The target is a nucleotidyltransferase domain-containing protein.

Target sequence: MGFKIGLAEKRKERLERELNRLVPEIIRLGVEKIILFGSLSSNEIHKASDIDLVVVQKTKKRFLERLDEFYNYLKPNVAVDIFVYTPEEFNGMKDRNSFIKYALNKGRIIYEK

Starting binder sequence: MSKLARELQKLAKELERETDPAKRREIIRRFEAIADQALKKIERDEVTPEERRAFRRAFIVFDHLVDQMQ

Computed backbone of the complex, before any changes:
Amino acid sequence: MGFKIGLAEKRKERLERELNRLVPEIIRLGVEKIILFGSLSSNEIHKASDIDLVVVQKTKKRFLERLDEFYNYLKPNVAVDIFVYTPEEFNGMKDRNSFIKYALNKGRIIYEK
Amino acid sequence: MSKLARELQKLAKELERETDPAKRREIIRRFEAIADQALKKIERDEVTPEERRAFRRAFIVFDHLVDQMQ
Repeated sequence: MGFKIGLAEKRKERLERELNRLVPEIIRLGVEKIILFGSLSSNEIHKASDIDLVVVQKTKKRFLERLDEFYNYLKPNVAVDIFVYTPEEFNGMKDRNSFIKYALNKGRIIYEK
Repeated sequence: MSKLARELQKLAKELERETDPAKRREIIRRFEAIADQALKKIERDEVTPEERRAFRRAFIVFDHLVDQMQ
């Protein structure tokens, strides 16, 4: 049985509600930019859809430490992937890294300081 | 979290902390071997949505860590 339009809209509403909760909290952690990508950005919602974010943050923490901090603070209620880059990392990767290029090309900036 | 995804996560943590070039290359080789197993499961449609997300996350994390070594 395929995914029905009503279930997709209900999933979309749940994801949007969670995104609306997460964004102010991410901003409170101190960030330069939030990019939404993936199914919520493309409006191709299905039962297993999640929230996918690239965050740009001025930080001296190691990459995995940033991710742990974000998850421990945010405590997401849906499946969320968050990737946190420094401005230097993000700007250096824009032209060479396929993931960052995908996030920029297919996603949208939902917050910029 | 699946066994393969846990191993990939463990190797990413090890790589981030390791400074010896020979040991870093060993960690990368081990990651690549486990990643190949994960890719075969994906190719065979033998993964749950949760497992697919965990593999994708591990690949993105590892790609970044390797990129920063250059």

All structures and effects described here are model predictions, and none has been checked by experiment.

## Mutant 1: R56Q, R57L, V61S

Together, R56Q, R57L and V61S seem to diminish predicted affinity sharply. All sit on binder helix 3. Q56 loses arginine's salt bridges to target D50, D52 and D81. L57 still touches target F83 but gives up Y71 and the salt bridge to D81, while S61 keeps target F63 and loses L64. Charge pairing and nonpolar packing shrink together, so no single mutation can be blamed. The starting design remains the running best.

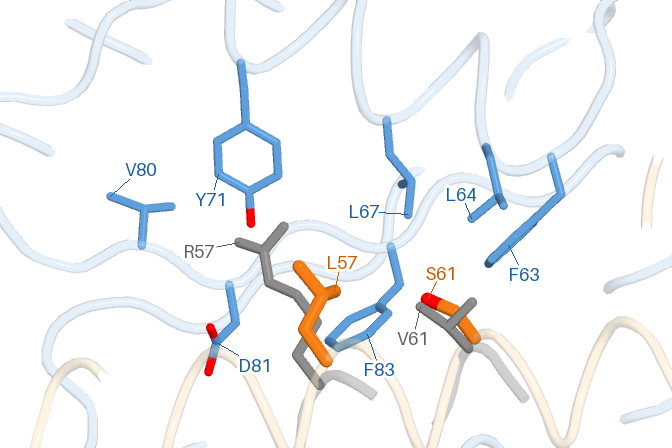
R57L and V61S near target F63, L64, Y71, D81 and F83, with old side chains gray, new ones orange and target residues blue. Dashes in these pictures mark polar contacts in a single prediction; some don't hold up in repeat predictions, and the text doesn't count them.

## Mutant 2: R53I

Basically, R53I pushes predicted binding far downward. On binder helix 3, R53 lies against target D50 and A79 and forms a salt bridge with D50. Isoleucine touches target A48 and S49 instead. A short, uncharged side chain probably suits this acidic spot poorly, and the mutation is dropped.

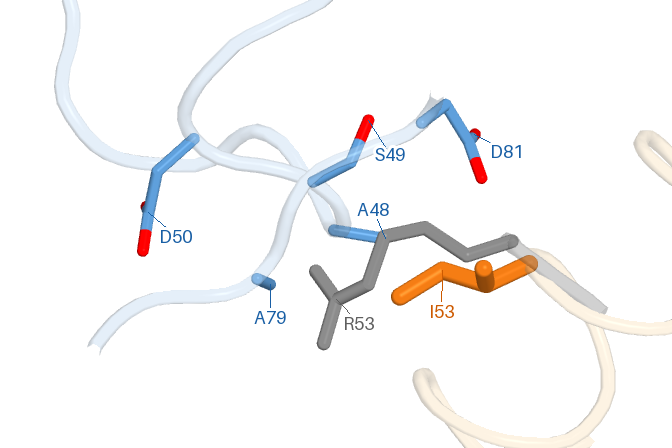
R53I with target A48, S49, D50 and A79.

## Mutant 3: R56Q

The modelled interaction between the target and the R56Q variant suffers. Binder R56 pairs with the carboxylates of target D50, D52 and D81, whereas neutral glutamine finds no lasting partner, suggesting that the charge matters. The loss is smaller than in mutant 1, so the other mutations there probably added to the damage. R56 stays.

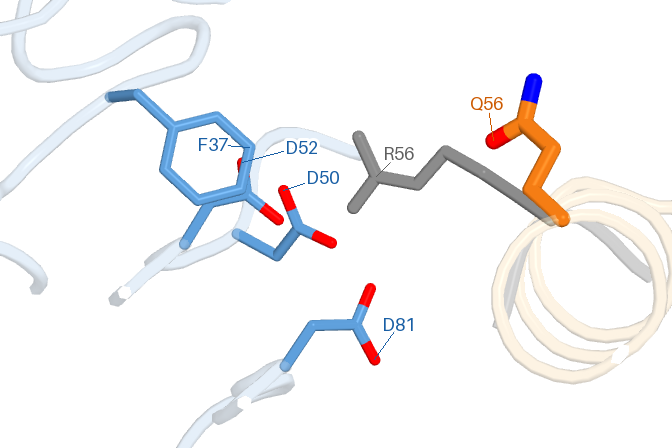
R56Q with target D50, D52 and D81.

## Mutant 4: H64Y

H64Y, when placed in the running best, favorably shifts predicted binding. On binder helix 3, histidine rests against target F63, Y85, E89 and M93. Tyrosine keeps all but M93 and adds a hydrogen bond to E89, while binder D67 picks up M93. A ring with a hydroxyl plausibly suits this mix of aromatic and acidic neighbors. This mutant becomes the running best.

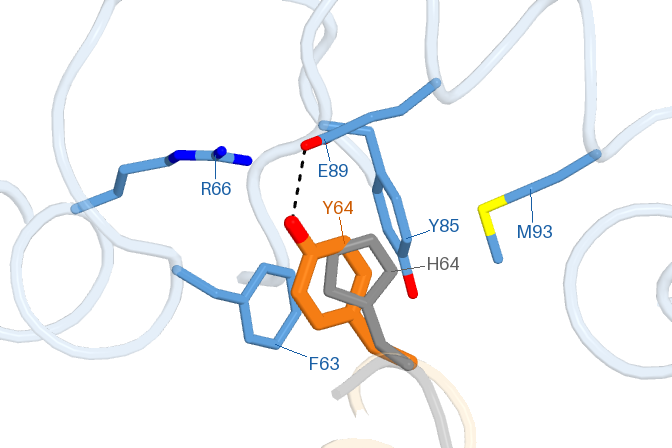
H64Y with target F63, Y85, E89 and M93.

## Mutant 5: Q9A, D63E, Q68M

Q9A, D63E and Q68M together seem to leave predicted affinity intact. Binder position 9, on helix 1, has no stable target contact either way. On helix 3, E63 trades aspartate's hydrogen bond to target N97 for bonds to S98 and the backbone of S98 and F99. M68 settles against target E89 and M93, which glutamine only grazed. The added contacts bring no clear gain, and none of the mutations is kept.

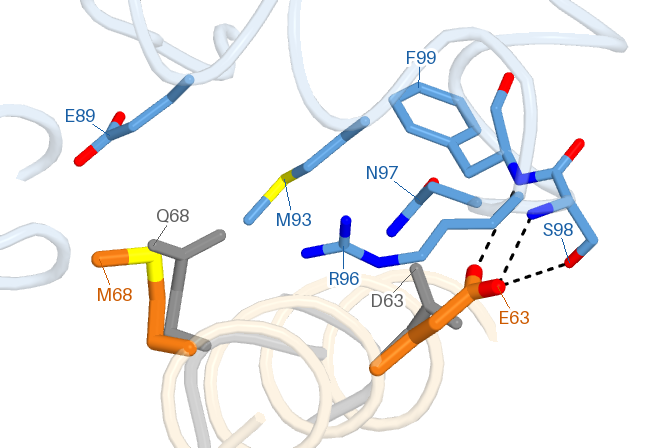
D63E and Q68M with target E89, M93, N97, S98 and F99.

## Mutant 6: E16L

Basically, E16L sends modelled binding steeply downward. From binder helix 1, E16 rests against target R62 and L64 and hydrogen-bonds to the backbone of F63 and L64. Those residues begin a helix, where exposed backbone NH groups typically welcome a carboxylate. Leucine cannot accept such bonds and only brushes R62. Binder R53 also loses its salt bridge to target D50. E16 stays.

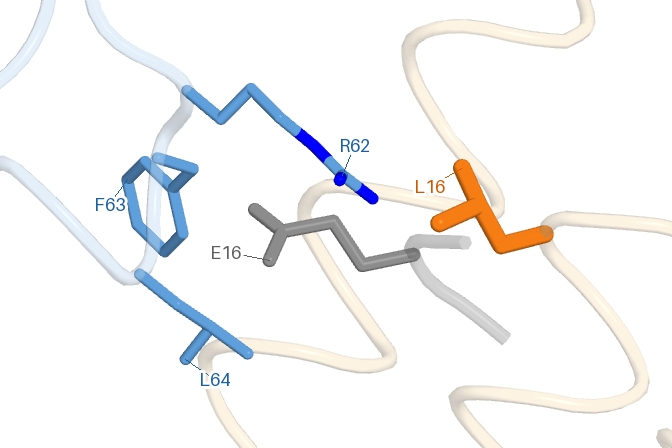
E16L with target R62, F63 and L64.

## Mutant 7: E16L, R57Y, D67S

The predicted interaction between the target and the E16L, R57Y, D67S variant suffers badly. No reliable bound arrangement emerges, so the new contacts are unknown. In the running best, binder R57 lies on target F83, and binder D67 engages target M93, R96 and N97. E16L is very costly alone, so little can be learned about the other mutations. All are dropped.

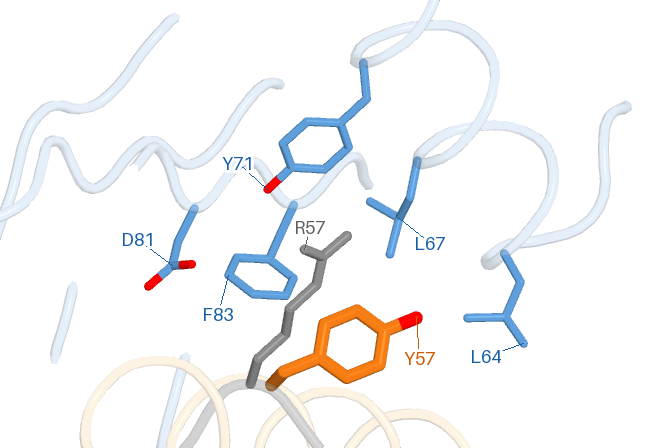
R57Y with target Y71, D81 and F83.

## Mutant 8: I34V

I34V, when placed in the running best, leaves predicted binding about where it was. Position 34 is on binder helix 2, and neither side chain makes lasting contact with the target. Removing a methyl group away from the interface appears harmless, but it is not carried forward.

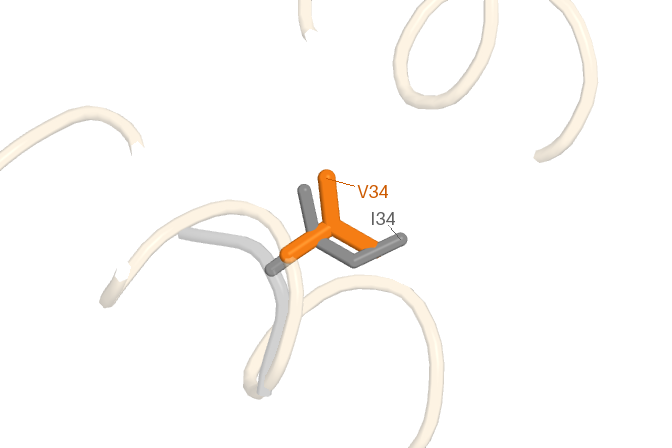
I34V, with no target residue close enough to draw.

## Mutant 9: E16R

E16R seems to cut predicted affinity heavily. Binder R16 loses glutamate's hydrogen bonds to the target backbone and puts a positive charge beside target R62. Repulsion may contribute, but neutral leucine also fares very poorly here, so the missing carboxylate is the likelier shared cause. The running best is unchanged.

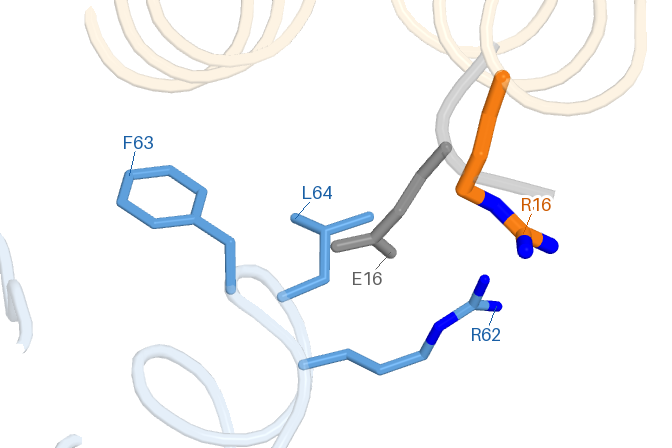
E16R with target R62, F63 and L64.

## Mutant 10: D67F

Basically, D67F moves predicted binding almost nowhere. Late in binder helix 3, aspartate touches target M93, forms a salt bridge with R96 and hydrogen-bonds to N97. Phenylalanine lies against the same residues without the polar bonds. Broader packing may make up for their loss. D67 is retained.

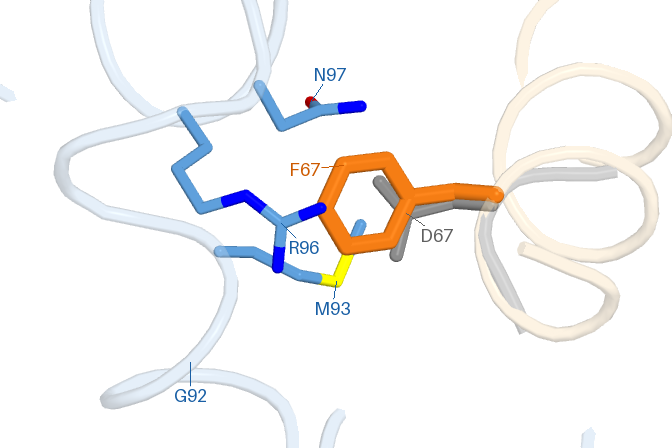
D67F with target M93, R96 and N97.

## Mutant 11: I60Y

The modelled interaction between the target and the I60Y variant suffers greatly. Both side chains meet target F83 and F99 from the middle of binder helix 3. Elsewhere, binder E16 loses its bond to the backbone of target L64, and binder P49 and R57 lose target A48 and F83, respectively. The bulkier tyrosine may push the binder out of position. I60 stays.

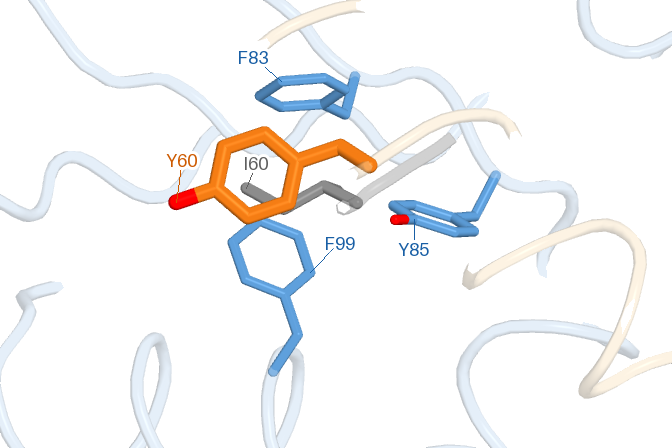
I60Y with target F83, Y85 and F99.

## Mutant 12: P49I

P49I, when placed in the running best, leaves expected binding much as it was. Early in binder helix 3, proline and isoleucine both touch just target A48. This small nonpolar contact appears to accept either shape, and the mutation is not kept.

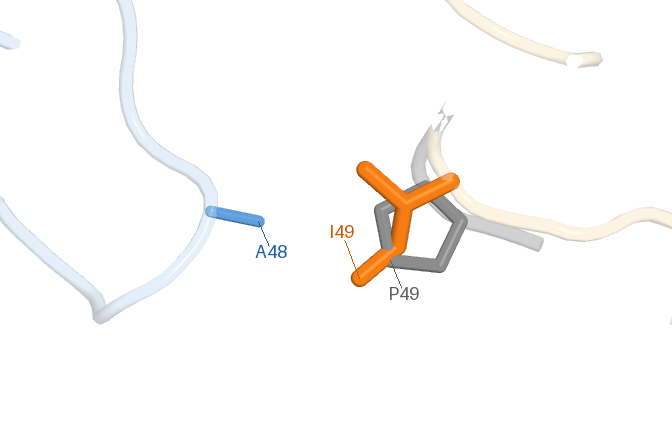
P49I with target A48.

## Mutant 13: A12R, R53M, R56Y

A12R, R53M and R56Y together seem to diminish predicted affinity severely, and the binder has no dependable placement on the target. A12, on binder helix 1, only grazed target L64, but binder R53 and R56 supplied the salt bridges to the target's aspartates. Their removal is a likely cause, given mutants 2 and 3, though A12R is not tested alone. The set is discarded.

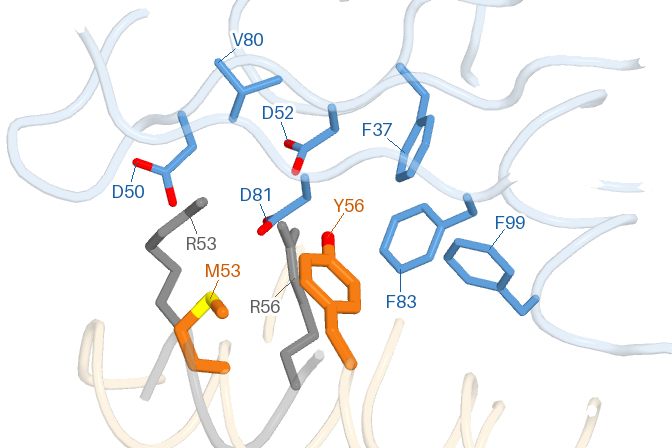
R53M and R56Y with target D50, D52 and D81.

## Mutant 14: E16F, R53L, R57K

Basically, the combination of E16F, R53L and R57K drives predicted binding far downward. The bound arrangement is too uncertain to assign contacts. The binder gives up the carboxylate that bonds to the target backbone and the arginine at 53 that pairs with target D50, both sensitive positions in single mutants. Whether lysine could replace binder R57 against target F83 remains open. The running best still carries only H64Y.

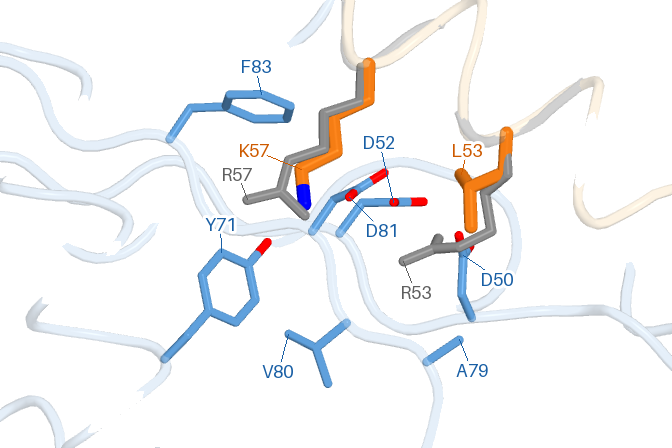
R53L and R57K, laid onto the earlier design's pose, with target D50, A79, D81 and F83.

## Mutant 15: M1P, V61I

The predicted interaction between the target and the M1P, V61I variant benefits. Binder position 1 makes no stable target contact before or after. At binder position 61, isoleucine keeps valine's contacts with target F63 and L64 and also reaches L67. Fuller packing in this hydrophobic patch is a plausible explanation, although neither mutation is tested alone. The gain comes despite binder R53 losing its salt bridge to target D50. This mutant becomes the running best.

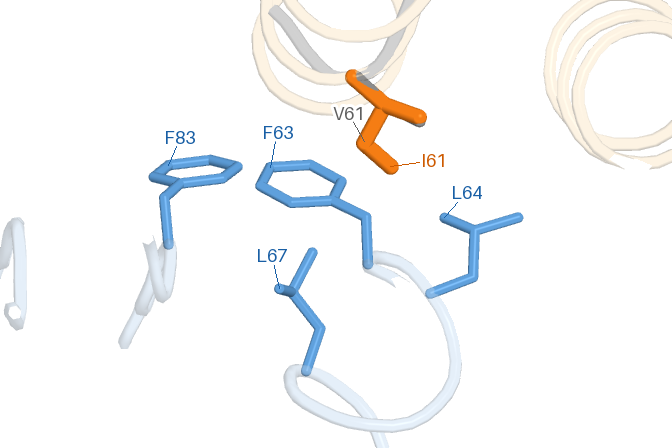
V61I with target F63, L64 and L67.

## Mutant 16: L4E, A12L, L65F

L4E, A12L and L65F, when placed in the running best, favorably shift predicted binding. On binder helix 1, position 4 stays clear of the target, and L12 only skims target L64, as alanine did. On helix 3, F65 rests against target L64, where leucine had no lasting contact. Extra nonpolar burial may help, but the gain belongs to the set, which is carried forward.

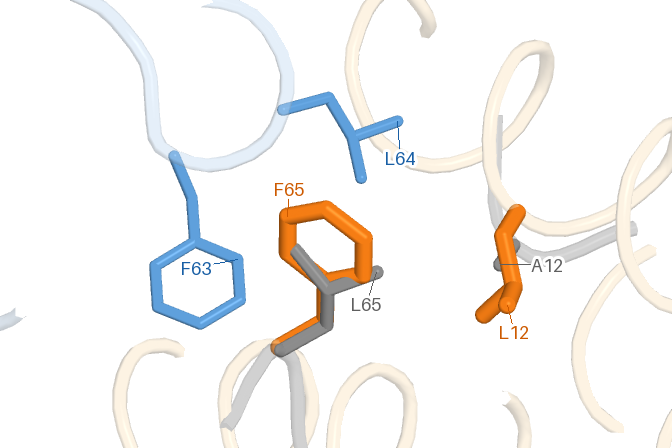
L65F and A12L with target F63 and L64.

## What the target wants

The best design overall is mutant 16, which carries M1P, L4E, A12L, V61I, H64Y and L65F and is predicted to bind far better than the start, with a confidently modelled interface.

Final binder sequence: PSKEARELQKLLKELERETDPAKRREIIRRFEAIADQALKKIERDEVTPEERRAFRRAFIIFDYFVDQMQ

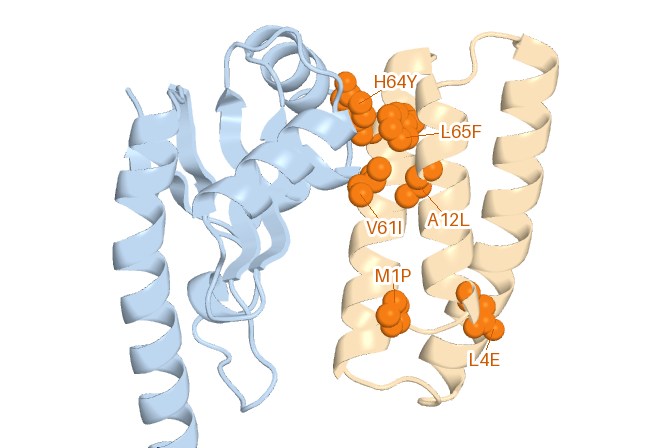
The final complex, with the target pale blue, the binder pale orange and side chains that differ from the start as orange spheres.

The predictions favor a binder that engages mainly through helix 3, supported by a glutamate at position 16 of helix 1 that bonds to the backbone of target F63 and L64. They favor arginines at binder positions 53 and 56, facing target D50, D52 and D81. Binder R57 lies on target F83 but is never changed alone.

In the hydrophobic center, the favored binder residues are isoleucine at 60, against target F83 and F99, and tyrosine at 64, which touches target F63 and Y85 and bonds to E89. Binder I61 and F65 cover the patch around target L64, though each arrives alongside other mutations. Binder positions 34, 49 and 67 tolerate the single substitutions tried.

The predictions argue against replacing binder E16, removing the charge at 53 or 56, or putting a ring as bulky as tyrosine at 60.